Student: The starting design is a nanobody against a PadR family transcriptional regulator.

Target: MKIRKYMRINYYIILKVLVINGSRLEKKRLRSEILKRFDIDISDGVLYPLIDSLIDDKILREEEAPDGKVLFLTEKGMKEFEELHEFFKKIVC

Starting binder: QVQLQESGGGLVQAGGSLRLSCAASGSISSALQMTWYRQAPGKQREWVATMLRSGMIFYASSVEGRFTLSRDNAKNTVYLQMNSLKPEDTAVYYCNLMIKDKEYWGQGTQVTVSS

Predicted starting complex, target first:
Amino acid sequence: MKIRKYMRINYYIILKVLVINGSRLEKKRLRSEILKRFDIDISDGVLYPLIDSLIDDKILREEEAPDGKVLFLTEKGMKEFEELHEFFKKIVC
Amino acid sequence: QVQLQESGGGLVQAGGSLRLSCAASGSISSALQMTWYRQAPGKQREWVATMLRSGMIFYASSVEGRFTLSRDNAKNTVYLQMNSLKPEDTAVYYCNLMIKDKEYWGQGTQVTVSS
């Protein structure tokens, strides 16, 4: 996996929302949580392919639950988030 | 298996302070993340603050500058220092730990801030 693939603001936004929700979040709530937290509306057509890419690379994992799918940030994903956070911090500060 | 017990809640006047404790029955040094949530009656549970294993900390905007998250690995305890409390902070506060992809919750502690 190439770490440079995740140097995109939309990946950072998704991972940040997972982190502030305890590294787990109902998949159906992700879009509304992004809007609530960042005042940015990422459409389902953009959001779900990004989620799928993160799952494929084991940055996130997905579990079935009675009320739908739940996303979890993996240990690998947490490390990637911390590196990505430091990267964006250098750019904006 | 880890069990969590919150304590330190109670009734306090607006402008006052409380320190919540979350004591774990096992080691917290390997926890990926430690989080406080709160839930007021009739409302959805709300994120308050998160500490990552690296020591990186994030706060909800409604509490930033007033609340301080910390840990004591020797005591297997996570703390939430709450200063300048407001009536809007009234809620049951829950501690959450993520350890090796398993999520652990405490039973909650009531915080009531009177005007």

How does it sit?

Tutor: Every structure and outcome here is a computed prediction, with no experiment behind it. Numbering runs sequentially along each chain, not by an antibody scheme.

In the binder's CDR2, Leu52, Met56 and Phe58 cover a helical target surface that includes Val19, Met78, Phe81 and His85. Binder Arg53 forms a salt bridge with target Glu75, and binder Ser54 hydrogen bonds to target Glu82. CDR1's Gln33 and the framework's Tyr37 and Trp47 hydrogen bond to the target backbone from Val19 to Ser23, where a helix runs into a loop.

Student: Binder Gln33 hydrogen bonds to target Val19 and Ser23, and binder Met56 rests on target His85. Should I prioritize Q33D+M56Q when choosing which binders to make?

Tutor: No, deprioritize it; predicted binding falls sharply, and the mutant has no reliable placement. Aspartate cannot donate hydrogen bonds as glutamine does, and position 56 becomes more polar, so either change could be responsible.

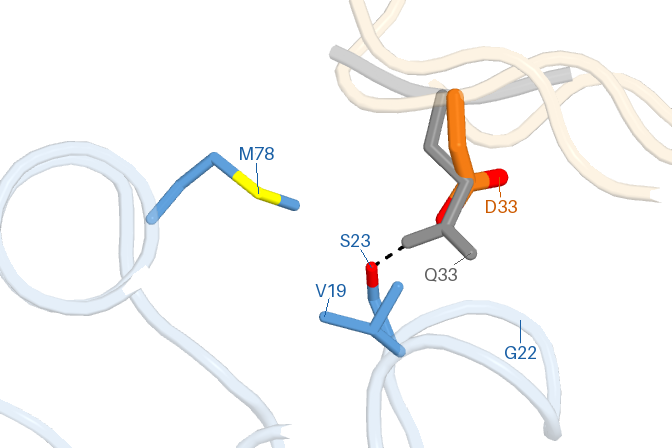
Q33D near target Val19, Gly22 and Ser23, with the old side chain gray, the new one orange and target residues blue. Here and below, any dashes link polar atoms that lie close in one sampled model; the text follows the consensus of the predictions, so the two can differ.

Student: Binder Leu32 lies against target Glu75, while Asp101 in CDR3 grazes target Arg61. How would L32I+D101Q change the interaction with the target?

Tutor: It likely wouldn't change it, by the predictions, so the starting design stays. Binder Gln101 hydrogen bonds to target Arg61, but Ile32 hardly reaches target Glu75. A small gain may offset a small loss.

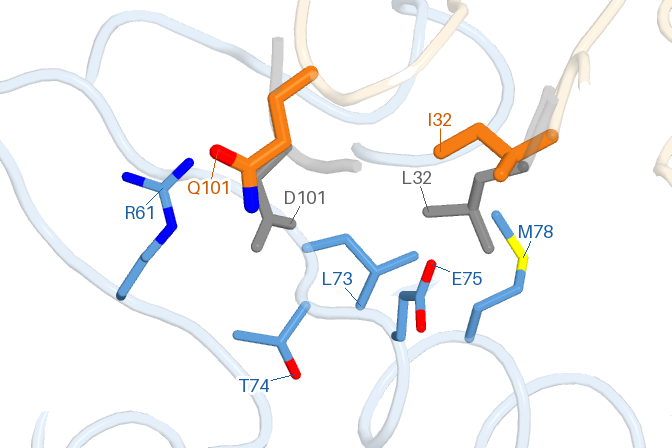
L32I+D101Q beside target Arg61 and Glu75.

Student: Binder Leu52 nestles among target Met78, Phe81 and Glu82, and binder Met98 skims target Gly22. Good or bad for binding: L52N+M98L?

Tutor: Very bad, in the prediction, with no dependable bound arrangement. A polar asparagine probably suits that largely hydrophobic patch poorly, though this mutant doesn't separate the two changes.

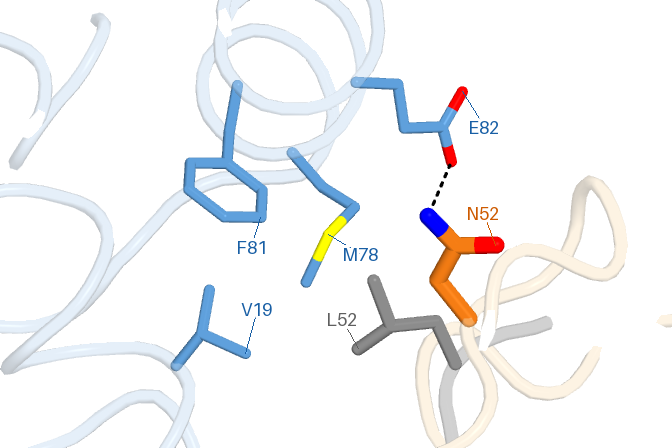
L52N among target Val19, Met78, Phe81 and Glu82.

Student: Assume L32W+M56H were introduced, replacing side chains that touch target Glu75 and His85, respectively. Is binding predicted to drop?

Tutor: Yes, it's predicted to drop. Binder Trp32 finds no lasting contact, while His56 meets target Glu82 and hydrogen bonds to target Glu86. Binder Phe58 also loses target Lys16. The tryptophan may fit awkwardly, and the new hydrogen bond apparently doesn't repay the lost packing.

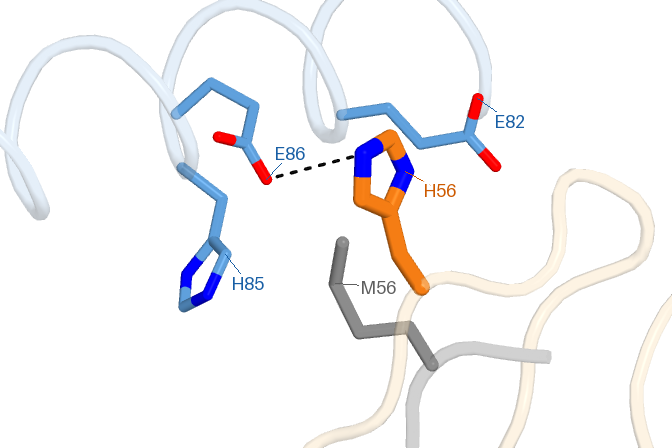
M56H beside target Glu82, His85 and Glu86.

Student: Binder Met98 and Asp101 only brush target Gly22 and Arg61. Would the M98W+D101E mutant be expected to bind less well than the best design so far?

Tutor: No; comparable binding is predicted, and neither change is kept. Binder Trp98 lies against target Gly22, Arg24 and Phe72 and hydrogen bonds to that glycine's backbone. However, binder Glu101 has no steady partner and Gln33 loses its bond to the target's Ser23 backbone, perhaps cancelling the benefit.

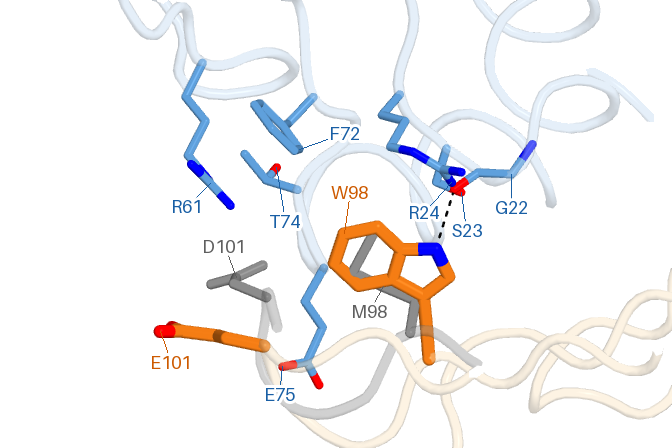
M98W+D101E near target Gly22, Arg24, Arg61 and Phe72.

Student: Binder Thr50 just reaches target Val19 and Ile20, near Leu52's seat on target Met78 and Phe81. Is the T50A+L52Y mutant worse at binding than the best design so far?

Tutor: Yes, it's predicted to be worse, and its placement is too uncertain to give contacts. Tyrosine may be too bulky for leucine's space, although trimming binder Thr50 could also matter.

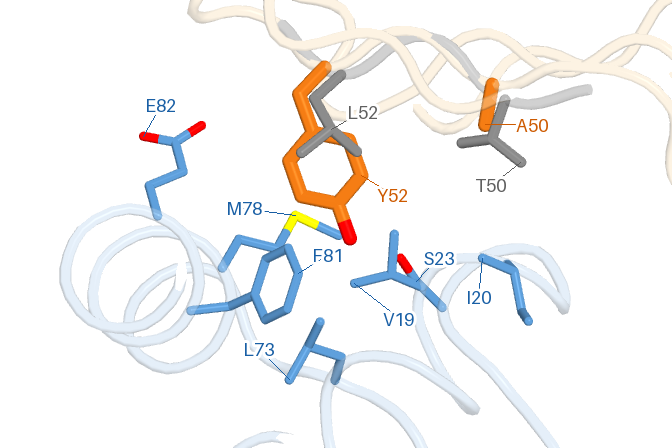
T50A+L52Y near target Val19, Ile20, Met78 and Phe81.

Student: T50F+L52N replaces the same two residues, facing target Val19, Ile20, Met78 and Phe81. Should I prioritize it?

Tutor: No, deprioritize it; computed binding falls, again without a trustworthy pose. Every mutant lacking binder Leu52 has fared worse, suggesting that an aliphatic side chain suits this patch, but each carries a second change.

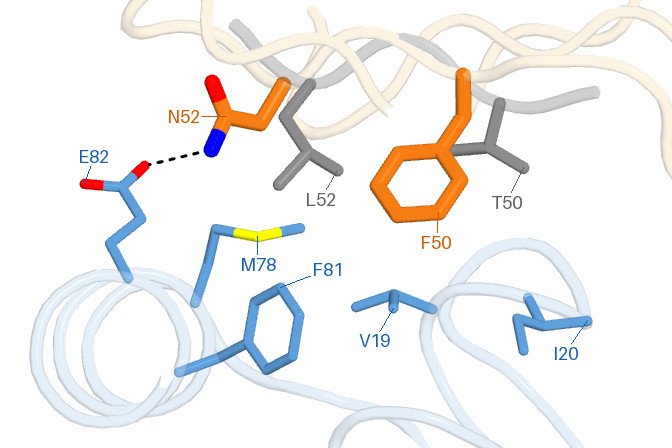
T50F+L52N near target Val19, Ile20, Met78 and Phe81.

Student: Binder Leu32 contacts target Glu75, and binder Ser54 hydrogen bonds to target Glu82. How would L32I+S54P change the interaction?

Tutor: It is expected to weaken it, and no clear pose emerges. L32I was tolerated in another pairing, so suspicion falls on proline, which has neither a hydroxyl nor a backbone NH to offer the glutamate.

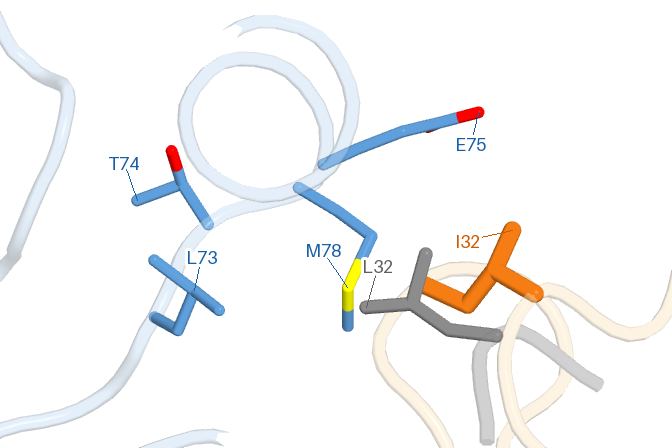
L32I beside target Leu73, Thr74, Glu75 and Met78.

Student: In CDR1, Leu32 leans on target Glu75, and Gln33 reaches target Val19, Gly22 and Ser23. Good or bad for binding: L32N+Q33S?

Tutor: Good, by the prediction, and this becomes the best design so far. Binder Asn32 touches target Glu75 and Met78, while Ser33 keeps a hydrogen bond to target Ser23. Binder Thr35, Trp47 and Leu52 gain contact with target Gly22, Asn21 and Val19, respectively. A shorter residue at 33 may let the surfaces settle closer, despite lost backbone bonds, including binder Tyr37's to target Gly22. Neither change can be credited alone.

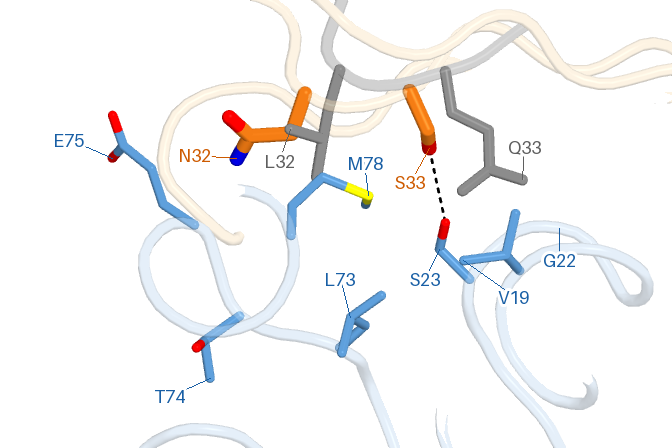
L32N+Q33S near target Ser23, Glu75 and Met78.

Student: Binder Arg53 has its salt bridge to target Glu75, while binder Gly55 has no steady contact. Assume R53M+G55R were introduced. Is binding predicted to drop?

Tutor: No, it's predicted to stay level, and the pair isn't adopted. Binder Met53 only grazes target Glu75 and Glu82, and binder Arg55 finds no regular partner. The salt bridge may be worth little, as is common near solvent, or the new arginine may compensate by preserving the loop's charge.

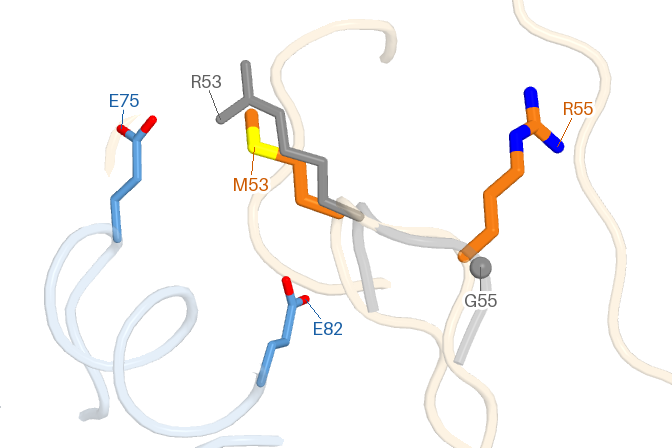
R53M+G55R near target Glu75 and Glu82.

Student: Binder Ser54 bonds to target Glu82, and binder Phe58 now touches target Lys16, Val19, Ile20, Phe81 and His85. Would S54G+F58Y be expected to bind less well than the best design so far?

Tutor: Yes, predicted binding is much weaker, with no convincing placement. Glycine removes a hydrogen-bonding hydroxyl and loosens the loop, while tyrosine adds a hydroxyl to a crowded, largely nonpolar site. Either could account for the loss.

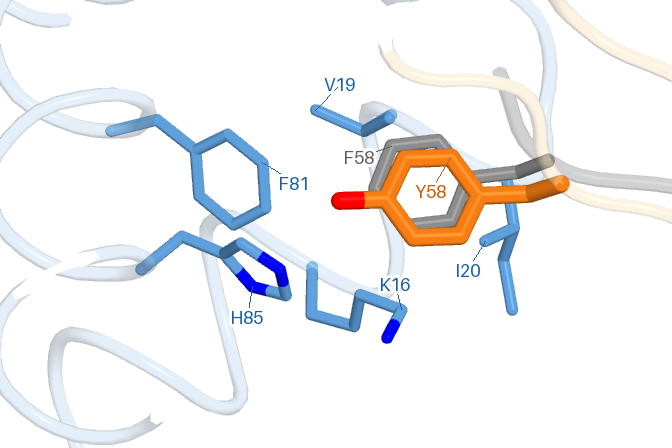
F58Y among target Lys16, Val19, Ile20, Phe81 and His85.

Student: Binder Arg53 still pairs with target Glu75, and binder Met98 now rests on target Phe72. Is the R53M+M98L mutant worse at binding than the best design so far?

Tutor: No, it's predicted to be better, and both changes carry forward. Binder Leu98 fits against target Ser23 and Phe72, while Met53 brushes target Glu75 and Glu82. Binder Trp105 gains target Arg24, and binder Asp101 no longer sits near the like charge of target Glu75, though Phe58 loses target Ile20. Since R53M brought no gain alongside G55R, leucine's fit is the likelier cause, but it isn't tried alone.

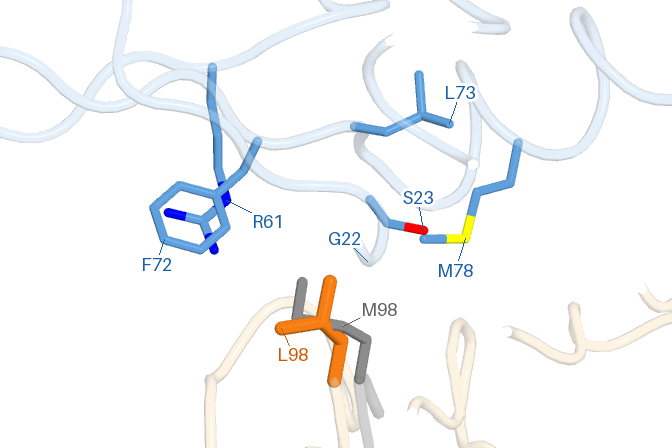
M98L near target Gly22, Ser23 and Phe72.

Student: Binder Met56 now spans target Glu82, His85 and Glu86, and binder Asn96 lightly touches target Gly22. Should I prioritize M56L+N96L?

Tutor: No, deprioritize it; predicted binding falls steeply. Binder Leu56 retains only target His85, and Leu96 still just skims target Gly22. Binder Tyr37 and Trp47 regain bonds to the target backbone, but Ser33, Trp47 and Leu98 lose target Ser23, Asn21 and Phe72, respectively. Binder Asp101 is also near target Glu75 again. Such scattered effects suggest that one or both changes shift the whole binder.

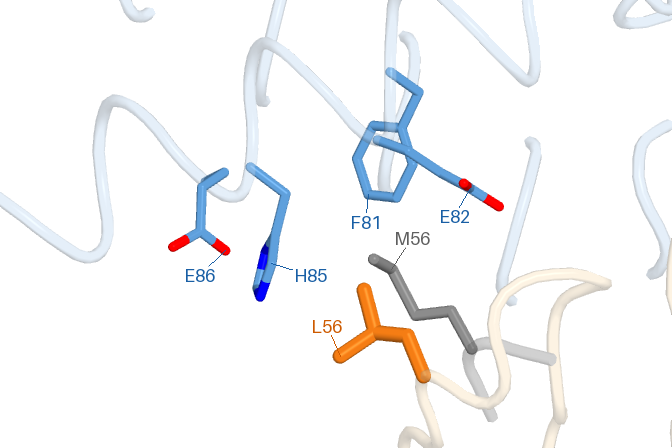
M56L beside target Phe81, Glu82, His85 and Glu86.

Student: Binder Asn32 currently touches only target Met78, and binder Gly55 has no steady partner. How would N32Y+G55R change the interaction?

Tutor: It is predicted to strengthen it, making this the best design so far. Binder Tyr32 lies across target Thr74, Glu75 and Met78 and hydrogen bonds to the backbone of target Leu73. Binder Phe58 and Asp101 gain target Ile20 and Thr74, while Met56 loses target Glu82 and Glu86. Binder Arg55 makes no lasting contact, so tyrosine's ring and hydroxyl probably matter more, though added positive charge could help near this acidic helix.

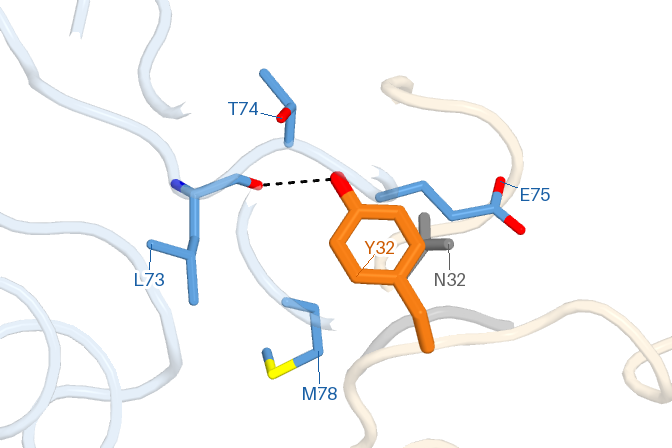
N32Y beside target Leu73, Thr74, Glu75 and Met78.

Student: Binder Met53 now rests on target Lys79, with its backbone bonded to target Glu82, and binder Leu98 sits on target Ser23 and Phe72. Good or bad for binding: M53R+L98V?

Tutor: Bad, by a large predicted margin, and the mutant can't be placed reliably. Arginine might now be repelled by target Lys79, or valine might be too short to reach target Phe72.

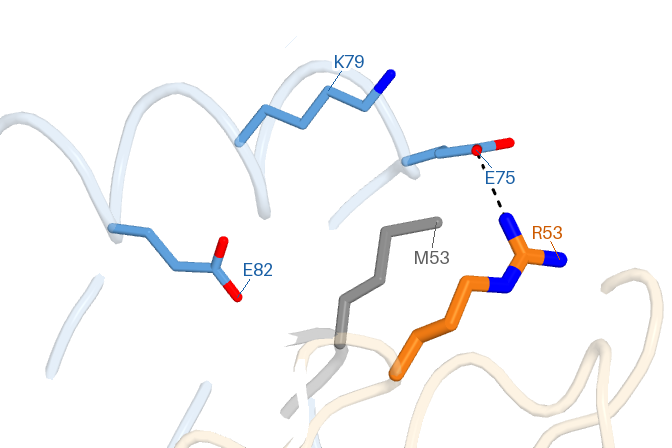
M53R near target Glu75, Lys79 and Glu82.

Student: Binder Tyr32 engages target Leu73, Thr74, Glu75 and Met78, with binder Leu98 still on target Ser23 and Phe72. Assume Y32N+L98I were introduced. Is binding predicted to drop?

Tutor: Yes, it's predicted to drop. Binder Asn32 keeps target Glu75 and Met78 but loses the other two, and Ile98 only grazes target Gly22, Ser23 and Phe72. Binder Met56 recovers target Glu82 and Glu86, which is not enough. Losing the ring at 32 and moving the branch nearer the backbone at 98 may both loosen the fit.

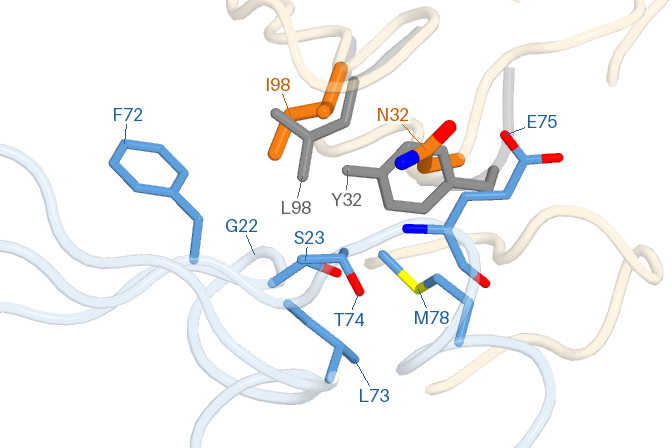
Y32N+L98I near target Ser23, Phe72, Leu73, Glu75 and Met78.

Student: Which design is best overall?

Tutor: The one carrying L32Y+Q33S+R53M+G55R+M98L relative to the start. It is predicted to bind far better than the starting design, with a confidently modelled interface.

Final binder: QVQLQESGGGLVQAGGSLRLSCAASGSISSAYSMTWYRQAPGKQREWVATMLMSRMIFYASSVEGRFTLSRDNAKNTVYLQMNSLKPEDTAVYYCNLLIKDKEYWGQGTQVTVSS

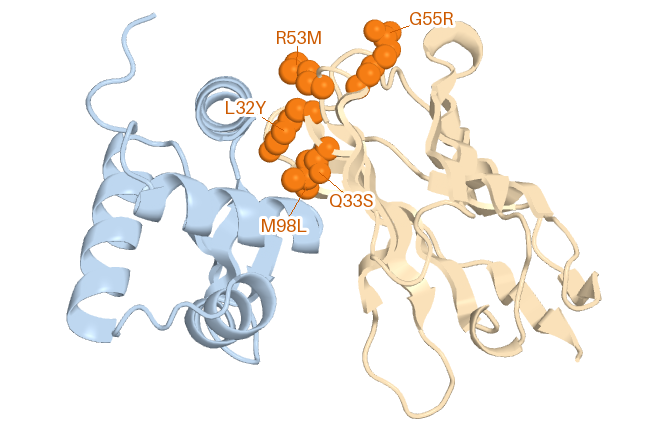
The final complex, with the target pale blue, the binder pale orange and side chains that differ from the start as orange spheres.

Student: What does this target want from a binder?

Tutor: The predictions favor a hydrophobic center, with binder Leu52 and Phe58 covering target Val19, Ile20, Met78 and Phe81, and flexible Met56 on target His85. Beside it, they favor a hydrogen-bond donor, binder Ser54, for target Glu82.

In CDR1, they favor an aromatic Tyr32 that reaches the target's Leu73 backbone and a small polar Ser33 facing target Ser23. In CDR3, Leu98 fits target Phe72, and Glu103 forms a salt bridge with target Arg24. Framework Tyr37 and Trp47 hold target Asn21, though these two and binder Glu103 are never varied. Binder Met53 serves without a salt bridge, and Arg55 has no clear contact role.

They disfavor mutants with asparagine or tyrosine at binder position 52, proline or glycine at 54, aspartate at 33, tryptophan at 32, valine or isoleucine at 98, or replacements for Met56 and Phe58. Because the changes all come in pairs, each of these preferences remains an inference.